A tyrosine sits in the middle of this site, on the short loop that joins a helix to the last strand of the Aste57867_10850 protein from Aphanomyces. The starting design, a 66-residue minibinder, reached across it, pairing its second strand with the target's strand and laying its first helix against the target's helix.

Target sequence: MFAKQYNNTAATFVFGWNNFLCPSSWLQQTITMRPNLLLHPTQRSLLDAIDTSIVTVLSQARSLGSVVVVYDDSMSQLEQLCTYYFPQCTRLFCAASDIAFVPHTPHGLNAIHQTKAMVFGASSLRQNCICVAPDAVRRGKFVSTPTAWPSMAQVLHHLSVLGQGLLSHVAQYHAALDICL

Starting binder sequence: GPIERFFLVFILDGDELREFRFYNPPDETDEASERRRLAEMLPIVRFLLEPAPSFRLVAIRFIVRN

Folding the sequences together gives this model.
């Protein structure tokens, strides 16, 4: 029985891409070593699981509210990375996905803080959000990780936690929160 | 500065102590409001603990500070 109504106006979800949805520092190091390096089967399996988990988490968030993804480098670099390593994620760039991609800059972050955003990201995203909008951040919701350079397994773990229903519980909490996974 | 009211939750992850903060609105100071926030918080805490059976809830404290 479908008992709960989807409510887009109740929530705006903001996800950091770098070192939260994606183990971007680990991947950049791997790519820098050799462009044609064959990944071990375990590494490929973890990347495939992360790819699926990103789509799952973002789809769940979109069912609950508006979704914004914050990226560090460039949109073209993000698209190229997904084409090679996260092919399921390439669907997120279509207009039909209704996911906004915003650069990790003071202007981009300040626009996000015009709303009551729920921020899921690395510690640097949390800190930069506080820098551009300190009072708004104390009224918002923050879910972060302490690890600046997460492994693929660490990223898969926190995506797995998020994908199992945590997003709706965070959205339903009727005040601010600040938790570190 | 504004008065902060929050639950501070301490969880052990192996040997690492982690801290979670769940704020109460500053204008909601009554016991019934505090119980509502606690009831909303507990499912989140449970959700974080279930995937990691080595995690142990140590304490929940209610903090009021300027």
């Amino acid at each position: 029985m479908f008992a709960k109504q989807y409510n887009n106006t109740a929530a705006t979800f903001v996800f950091g891409w770098n070192n939260f949805l994606c183990p971007s520092s680990w991947l950049q190091q791997t790519i820098t070593m050799r462009p044609n390096l064959l990944l071990h089967p375990t590494q490929r399996s973890l990347l495939d699981a992360i790819d699926t988990s990103i789509v799952t988490v973002l789809s769940q968030a979109r069912s609950l509210g508006s979704v914004v993804v914050v990226y560090d480098d460039s949109m073209s670099q993000l698209e190229q990375l997904c084409t090679y390593y996260f092919p399921q994620c390439t669907r997120l760039f279509c207009a039909a996905s209704d996911i906004a991609f915003v650069p990790h800059t003071p202007h981009g972050l300040n626009a996000i803080h015009q709303t009551k955003a729920m921020v899921f990201g690395a510690s640097s995203l949390r800190q930069n959000c506080i820098c551009v909008a300190p009072d708004a951040v104390r009224r918002g919701k923050f879910v972060s990780t302490p690890t600046a350079w997460p492994s693929m397994a660490q990223v898969l773990h926190h995506l797995s936690v998020l994908g199992q229903g945590l997003l709706s519980h965070v959205a339903q909490y009727h005040a601010a929160l600040d938790i570190c996974l | 500065g504004p008065i902060e009211r929050f639950f501070l939750v301490f969880i052990l992850d192996g040997d690492e102590l982690r801290e979670f903060r769940f704020y109460n609105p500053p204008d909601e100071t009554d016991e019934a409001s505090e119980r509502r926030r606690l009831a909303e918080m507990l499912p989140i805490v449970r959700f974080l603990l279930e995937p990691a059976p080595s995690f142990r809830l140590v304490a929940i404290r209610f903090i009021v500070r300027n």

All structures and binding outcomes here were computed, and none has been measured. Each candidate made one change to the parent, meaning the best design up to that point.

## Candidate 1: F22D

Grafting F22D onto the parent greatly loosened its predicted grip on the target. F22, on the binder's second strand, had rested against the target's central tyrosine, Y173, and against L177 and I179 on the target's strand. With aspartate there, the binder could not be placed reliably. A short, charged side chain is probably a poor substitute for a ring on such a hydrophobic patch, and the change was dropped.

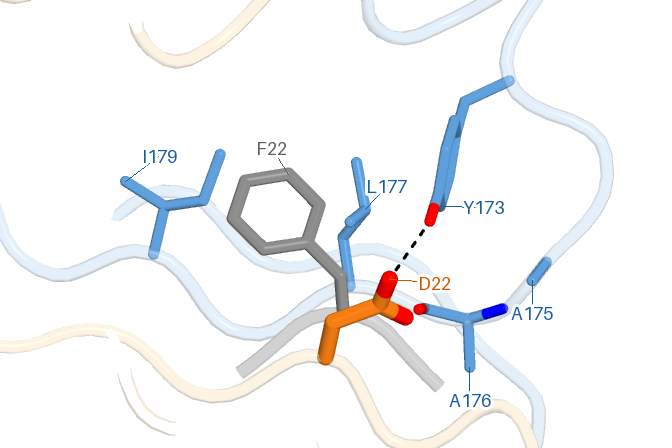
F22D near target residues Y173, L177 and I179, with the old side chain in gray, the new one in orange and the target's residues in blue. In every panel, a dashed line is a polar contact in that particular model; a bond that most other predictions lack is treated as absent in the text.

## Candidate 2: F20I

Once F20I was introduced, the binder was predicted to bind more loosely. Also on the second strand, F20 had lain against target residues I179 and C180, whereas isoleucine reached only I179. The position was still hydrophobic, so the lost contact with C180 is a plausible cause. The parent stayed as it was.

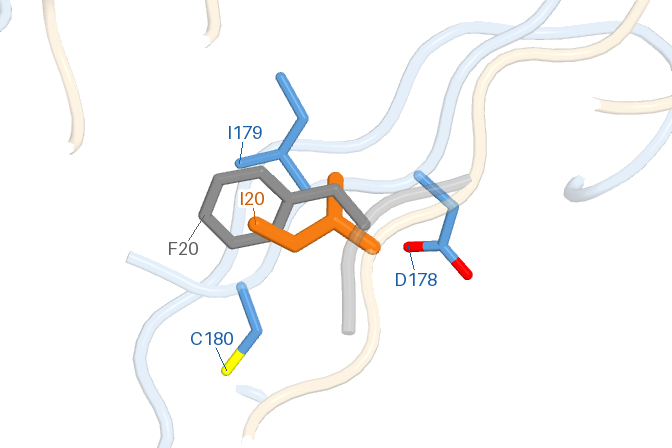
F20I beside target residues D178, I179 and C180.

## Candidate 3: R18I

Owing to R18I, the modelled complex weakened. From the binder's second strand, R18 had made a hydrogen bond to the backbone of L181, the target's last residue. Isoleucine only grazed the target's C180. Its side chain is shorter and cannot donate a hydrogen bond, which suggests that arginine's reach and polar tip helped secure this end of the interface. R18 was kept.

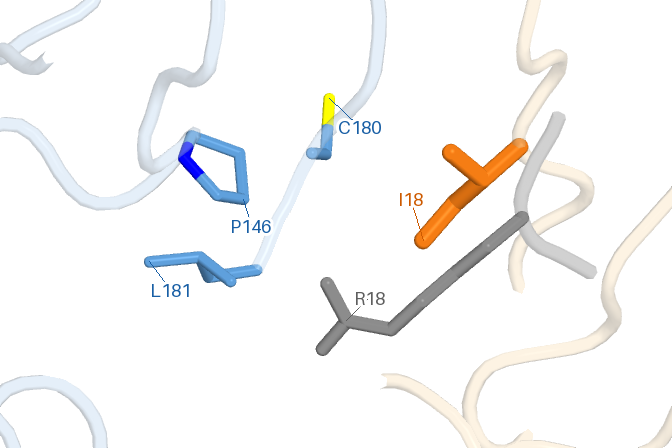
R18I with target residues P146, C180 and L181.

## Candidate 4: P26F

The computed result for P26F was weaker binding. P26, in the loop after the binder's second strand, had no consistent contact with the target, and phenylalanine merely brushed the target's R138. These contacts do not explain the loss, though a large hydrophobic ring with little to cover may be a liability. The change was set aside.

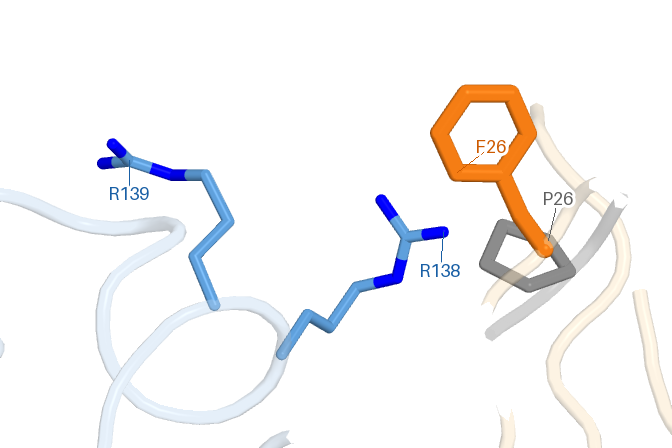
P26F near target residues R138 and R139.

## Candidate 5: F22I

With F22I, the predicted interface was far worse than the parent's. The binder's phenylalanine had covered target residues Y173, L177 and I179, but the isoleucine variant gave no trustworthy arrangement of the complex. Since isoleucine is hydrophobic too, greasiness alone seems insufficient here. The patch may need the length and flat face of the ring, which stayed in the parent.

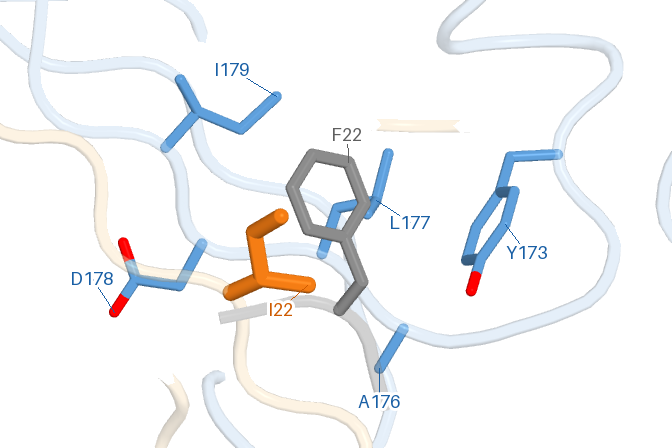
F22I among target residues Y173, A176, L177, D178 and I179.

## Candidate 6: P26E

Putting P26E into the parent left its predicted grip about the same. Like proline, glutamate at this binder loop position made no lasting contact with the target. Proline itself therefore seems dispensable, and the earlier loss with P26F more likely came from adding phenylalanine. With no clear gain, the change was not carried forward.

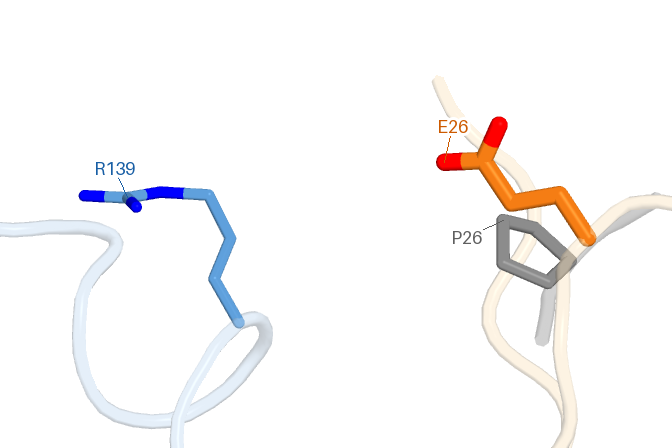
P26E near target residue R139.

## Candidate 7: P43L

With P43L in place, the binder was expected to bind much as before. P43, in the binder's first helix, had leaned on H169 of the target's helix, and leucine did the same. Nearby, the binder's E40 stopped packing against the target's H174. Leucine generally suits a helix better than proline does, but no net benefit appeared here, and the parent kept P43.

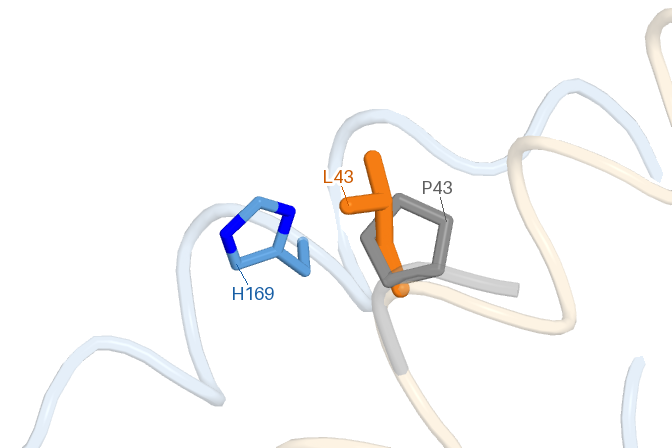
P43L beside target residue H169.

## Candidate 8: F22Y

As a result of F22Y, the modelled complex weakened sharply. Tyrosine adds only a hydroxyl to the binder ring that had nestled against target residues Y173, L177 and I179, yet the variant had no dependable bound position. The hydroxyl may have been too bulky or too polar for the space. Taken with aspartate and isoleucine, this points to a close fit around phenylalanine, which was retained.

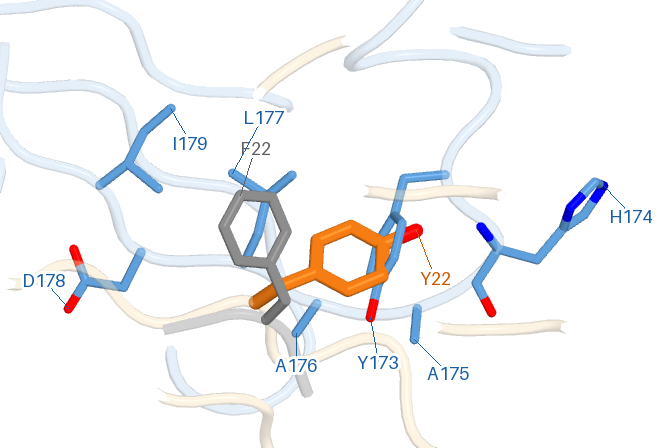
F22Y laid onto the parent's pose, with target residues including Y173, L177 and I179.

## Candidate 9: P25V

Computed binding for P25V was essentially unaltered. P25, in the loop just beyond the binder's second strand, had sat against the target's A175, while valine made only glancing contact with H174 and A175. Trading one small nonpolar side chain for another apparently mattered little at this edge of the site. The parent was unchanged.

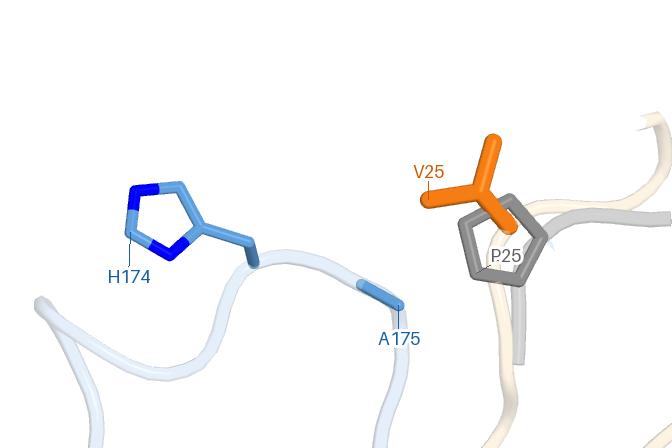
P25V next to target residues H174 and A175.

## Candidate 10: E4Y

The predicted interface for E4Y was about equal to the parent's. E4, on the binder's first strand, had formed a salt bridge with the target's R138, and tyrosine lay against the same arginine instead. Aromatic rings often pair well with arginine, so one contact may have replaced the other, or neither may have contributed much. E4 stayed.

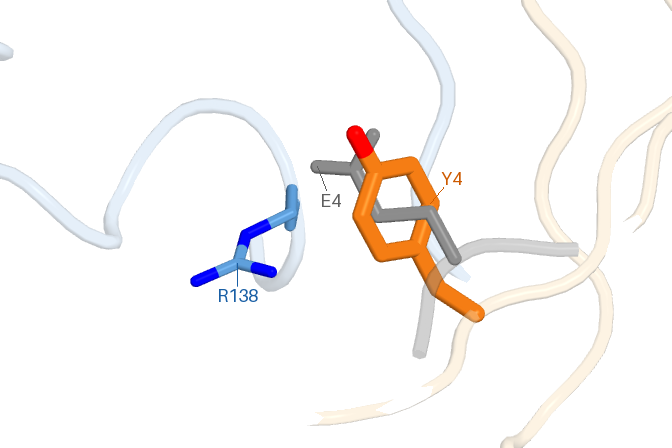
E4Y beside target residue R138.

## Candidate 11: Y23N

Grafting Y23N onto the parent loosened its predicted hold by a wide margin. Y23, on the binder's second strand, had used its backbone to hydrogen-bond with the target's Y173 and with the backbone of A176, and it also packed against A176. The asparagine variant could not be positioned with confidence.

Asparagine can in principle make the same backbone bonds, but it favors strands less than tyrosine and offers less surface. The ring may therefore have helped hold this segment in position for pairing. The change was discarded.

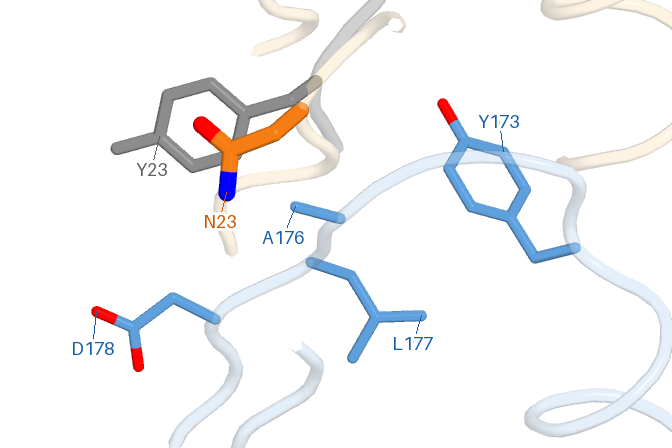
Y23N laid onto the parent's pose, with target residues Y173, A176, L177 and D178.

## Candidate 12: I44L

Once it carried I44L, the binder was predicted to hold the target less tightly. I44, in the first helix, had contacted target residues H169 and V170, and leucine kept only H169. Elsewhere, binder residues R37, P43 and P51 lost their respective contacts with the target's Y173, H169 and V161, while the binder's R18 and L48 gained packing against L181 and L166.

Leucine is the same size as isoleucine but branches one carbon farther out. That difference seems to have disturbed how the two helices met, at a cost the new contacts did not cover. The parent kept I44.

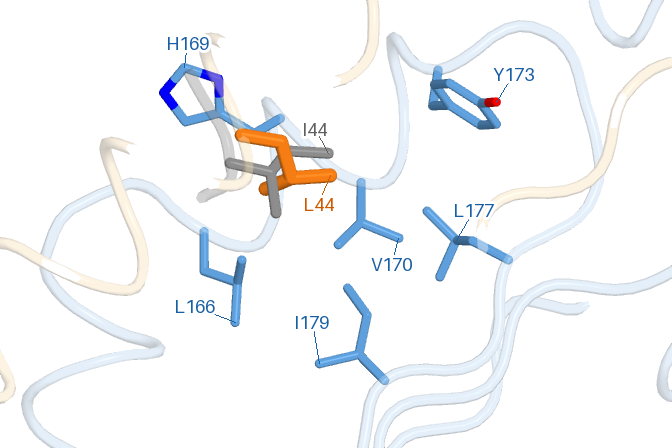
I44L among target residues including L166, H169, V170 and Y173.

## Candidate 13: F20N

Owing to F20N, the modelled complex strengthened greatly. Phenylalanine on the binder's second strand had simply rested on target residues I179 and C180. Asparagine kept the contact with I179 and made a hydrogen bond to the backbone of C180.

The edge of a strand exposes polar backbone groups, which an amide can satisfy and a phenyl ring cannot. How this position engages C180 could account for all three residues seen here: isoleucine missed it and fared worst, phenylalanine touched it, and asparagine hydrogen-bonded to it and fared best. This candidate became the parent.

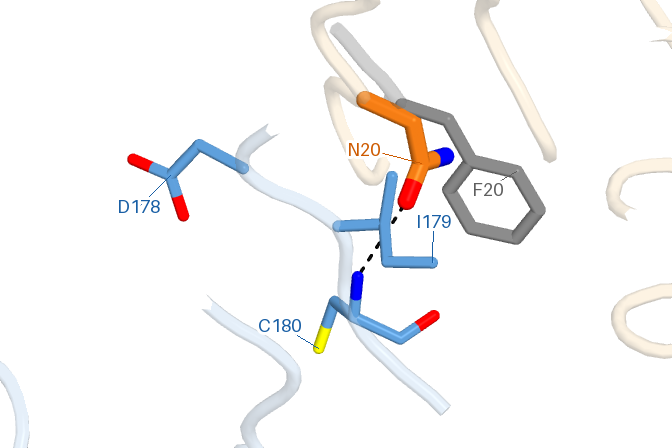
F20N beside target residues D178, I179 and C180.

## Candidate 14: P25R

For P25R, made on the parent that now carried N20, computed binding was roughly unchanged. The binder's loop proline had touched the target's A175, whereas arginine lay along both H174 and A175 and hydrogen-bonded to the backbone of H174. Meanwhile, the binder's E4 lost its packing and salt bridge with the target's R138. The gains and losses may have cancelled, or this position may have little influence, as valine also suggested. The change was not kept.

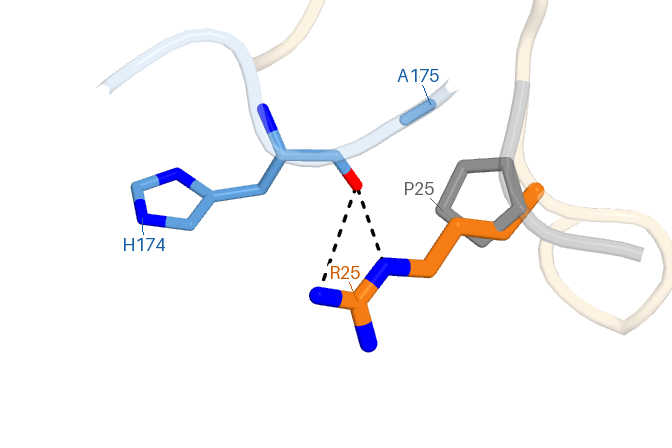
P25R next to target residues H174 and A175.

## Candidate 15: P51A

With P51A, the predicted interface was better than the parent's. P51, toward the end of the binder's first helix, had contacted target residues H157 and V161 in this parent. Alanine kept V161 and made a hydrogen bond through its own backbone to the target's Q164. Farther away, the binder's D13 gained a hydrogen bond to H157, and its R18 settled against the target's C180 and L181. The binder's E4 lost its hold on R138, and its P43 came away from H169.

Proline's ring constrains the backbone, so removing it may have let the helix sit more comfortably against the target. With contacts shifting in several places, no single one can take the credit. The change was carried forward.

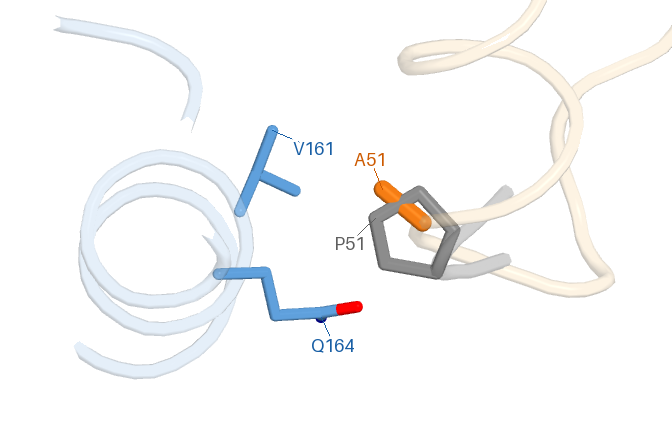
P51A with target residues V161 and Q164, the old binder laid onto the new pose.

## The resulting design

The best design overall was F20N/P51A. Its predicted binding was far better than that of the starting design, and its interface was modelled with confidence.

Final binder sequence: GPIERFFLVFILDGDELRENRFYNPPDETDEASERRRLAEMLPIVRFLLEAAPSFRLVAIRFIVRN

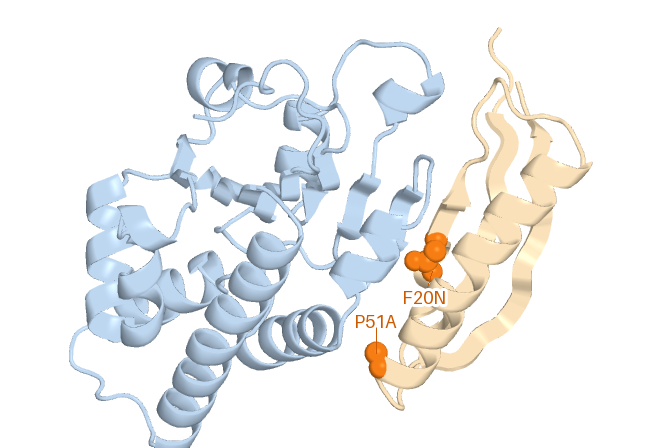
The whole final complex, with the target in pale blue, the binder in pale orange and the side chains changed by F20N/P51A as orange spheres.

## What this target wants

The predictions favor a binder strand that pairs with the target's A176 and D178, here through the backbones of Y23 and R21. Along that strand, they favor phenylalanine at binder position 22 for the target's Y173, L177 and I179, and tyrosine over asparagine at 23. Toward the target's tail, they favor polar side chains that reach its backbone: asparagine at 20 for C180 and arginine at 18 for L181.

On the binder's helix, the preferred residues were isoleucine at 44, against the target's H169 and Y173 in the final model, and alanine at 51, beside V161 and Q164. The binder's F47 spread along the target's helix and its E40 hydrogen-bonded to H174, though neither was varied.

Binder positions 4, 25 and 43 tolerated the changes tried without gaining from them, and 26 accepted glutamate but did worse with phenylalanine. Above all, the predictions argue against assuming that a similar side chain will fit a closely packed position: F22Y, F22I and I44L all looked conservative, and all weakened the computed binding.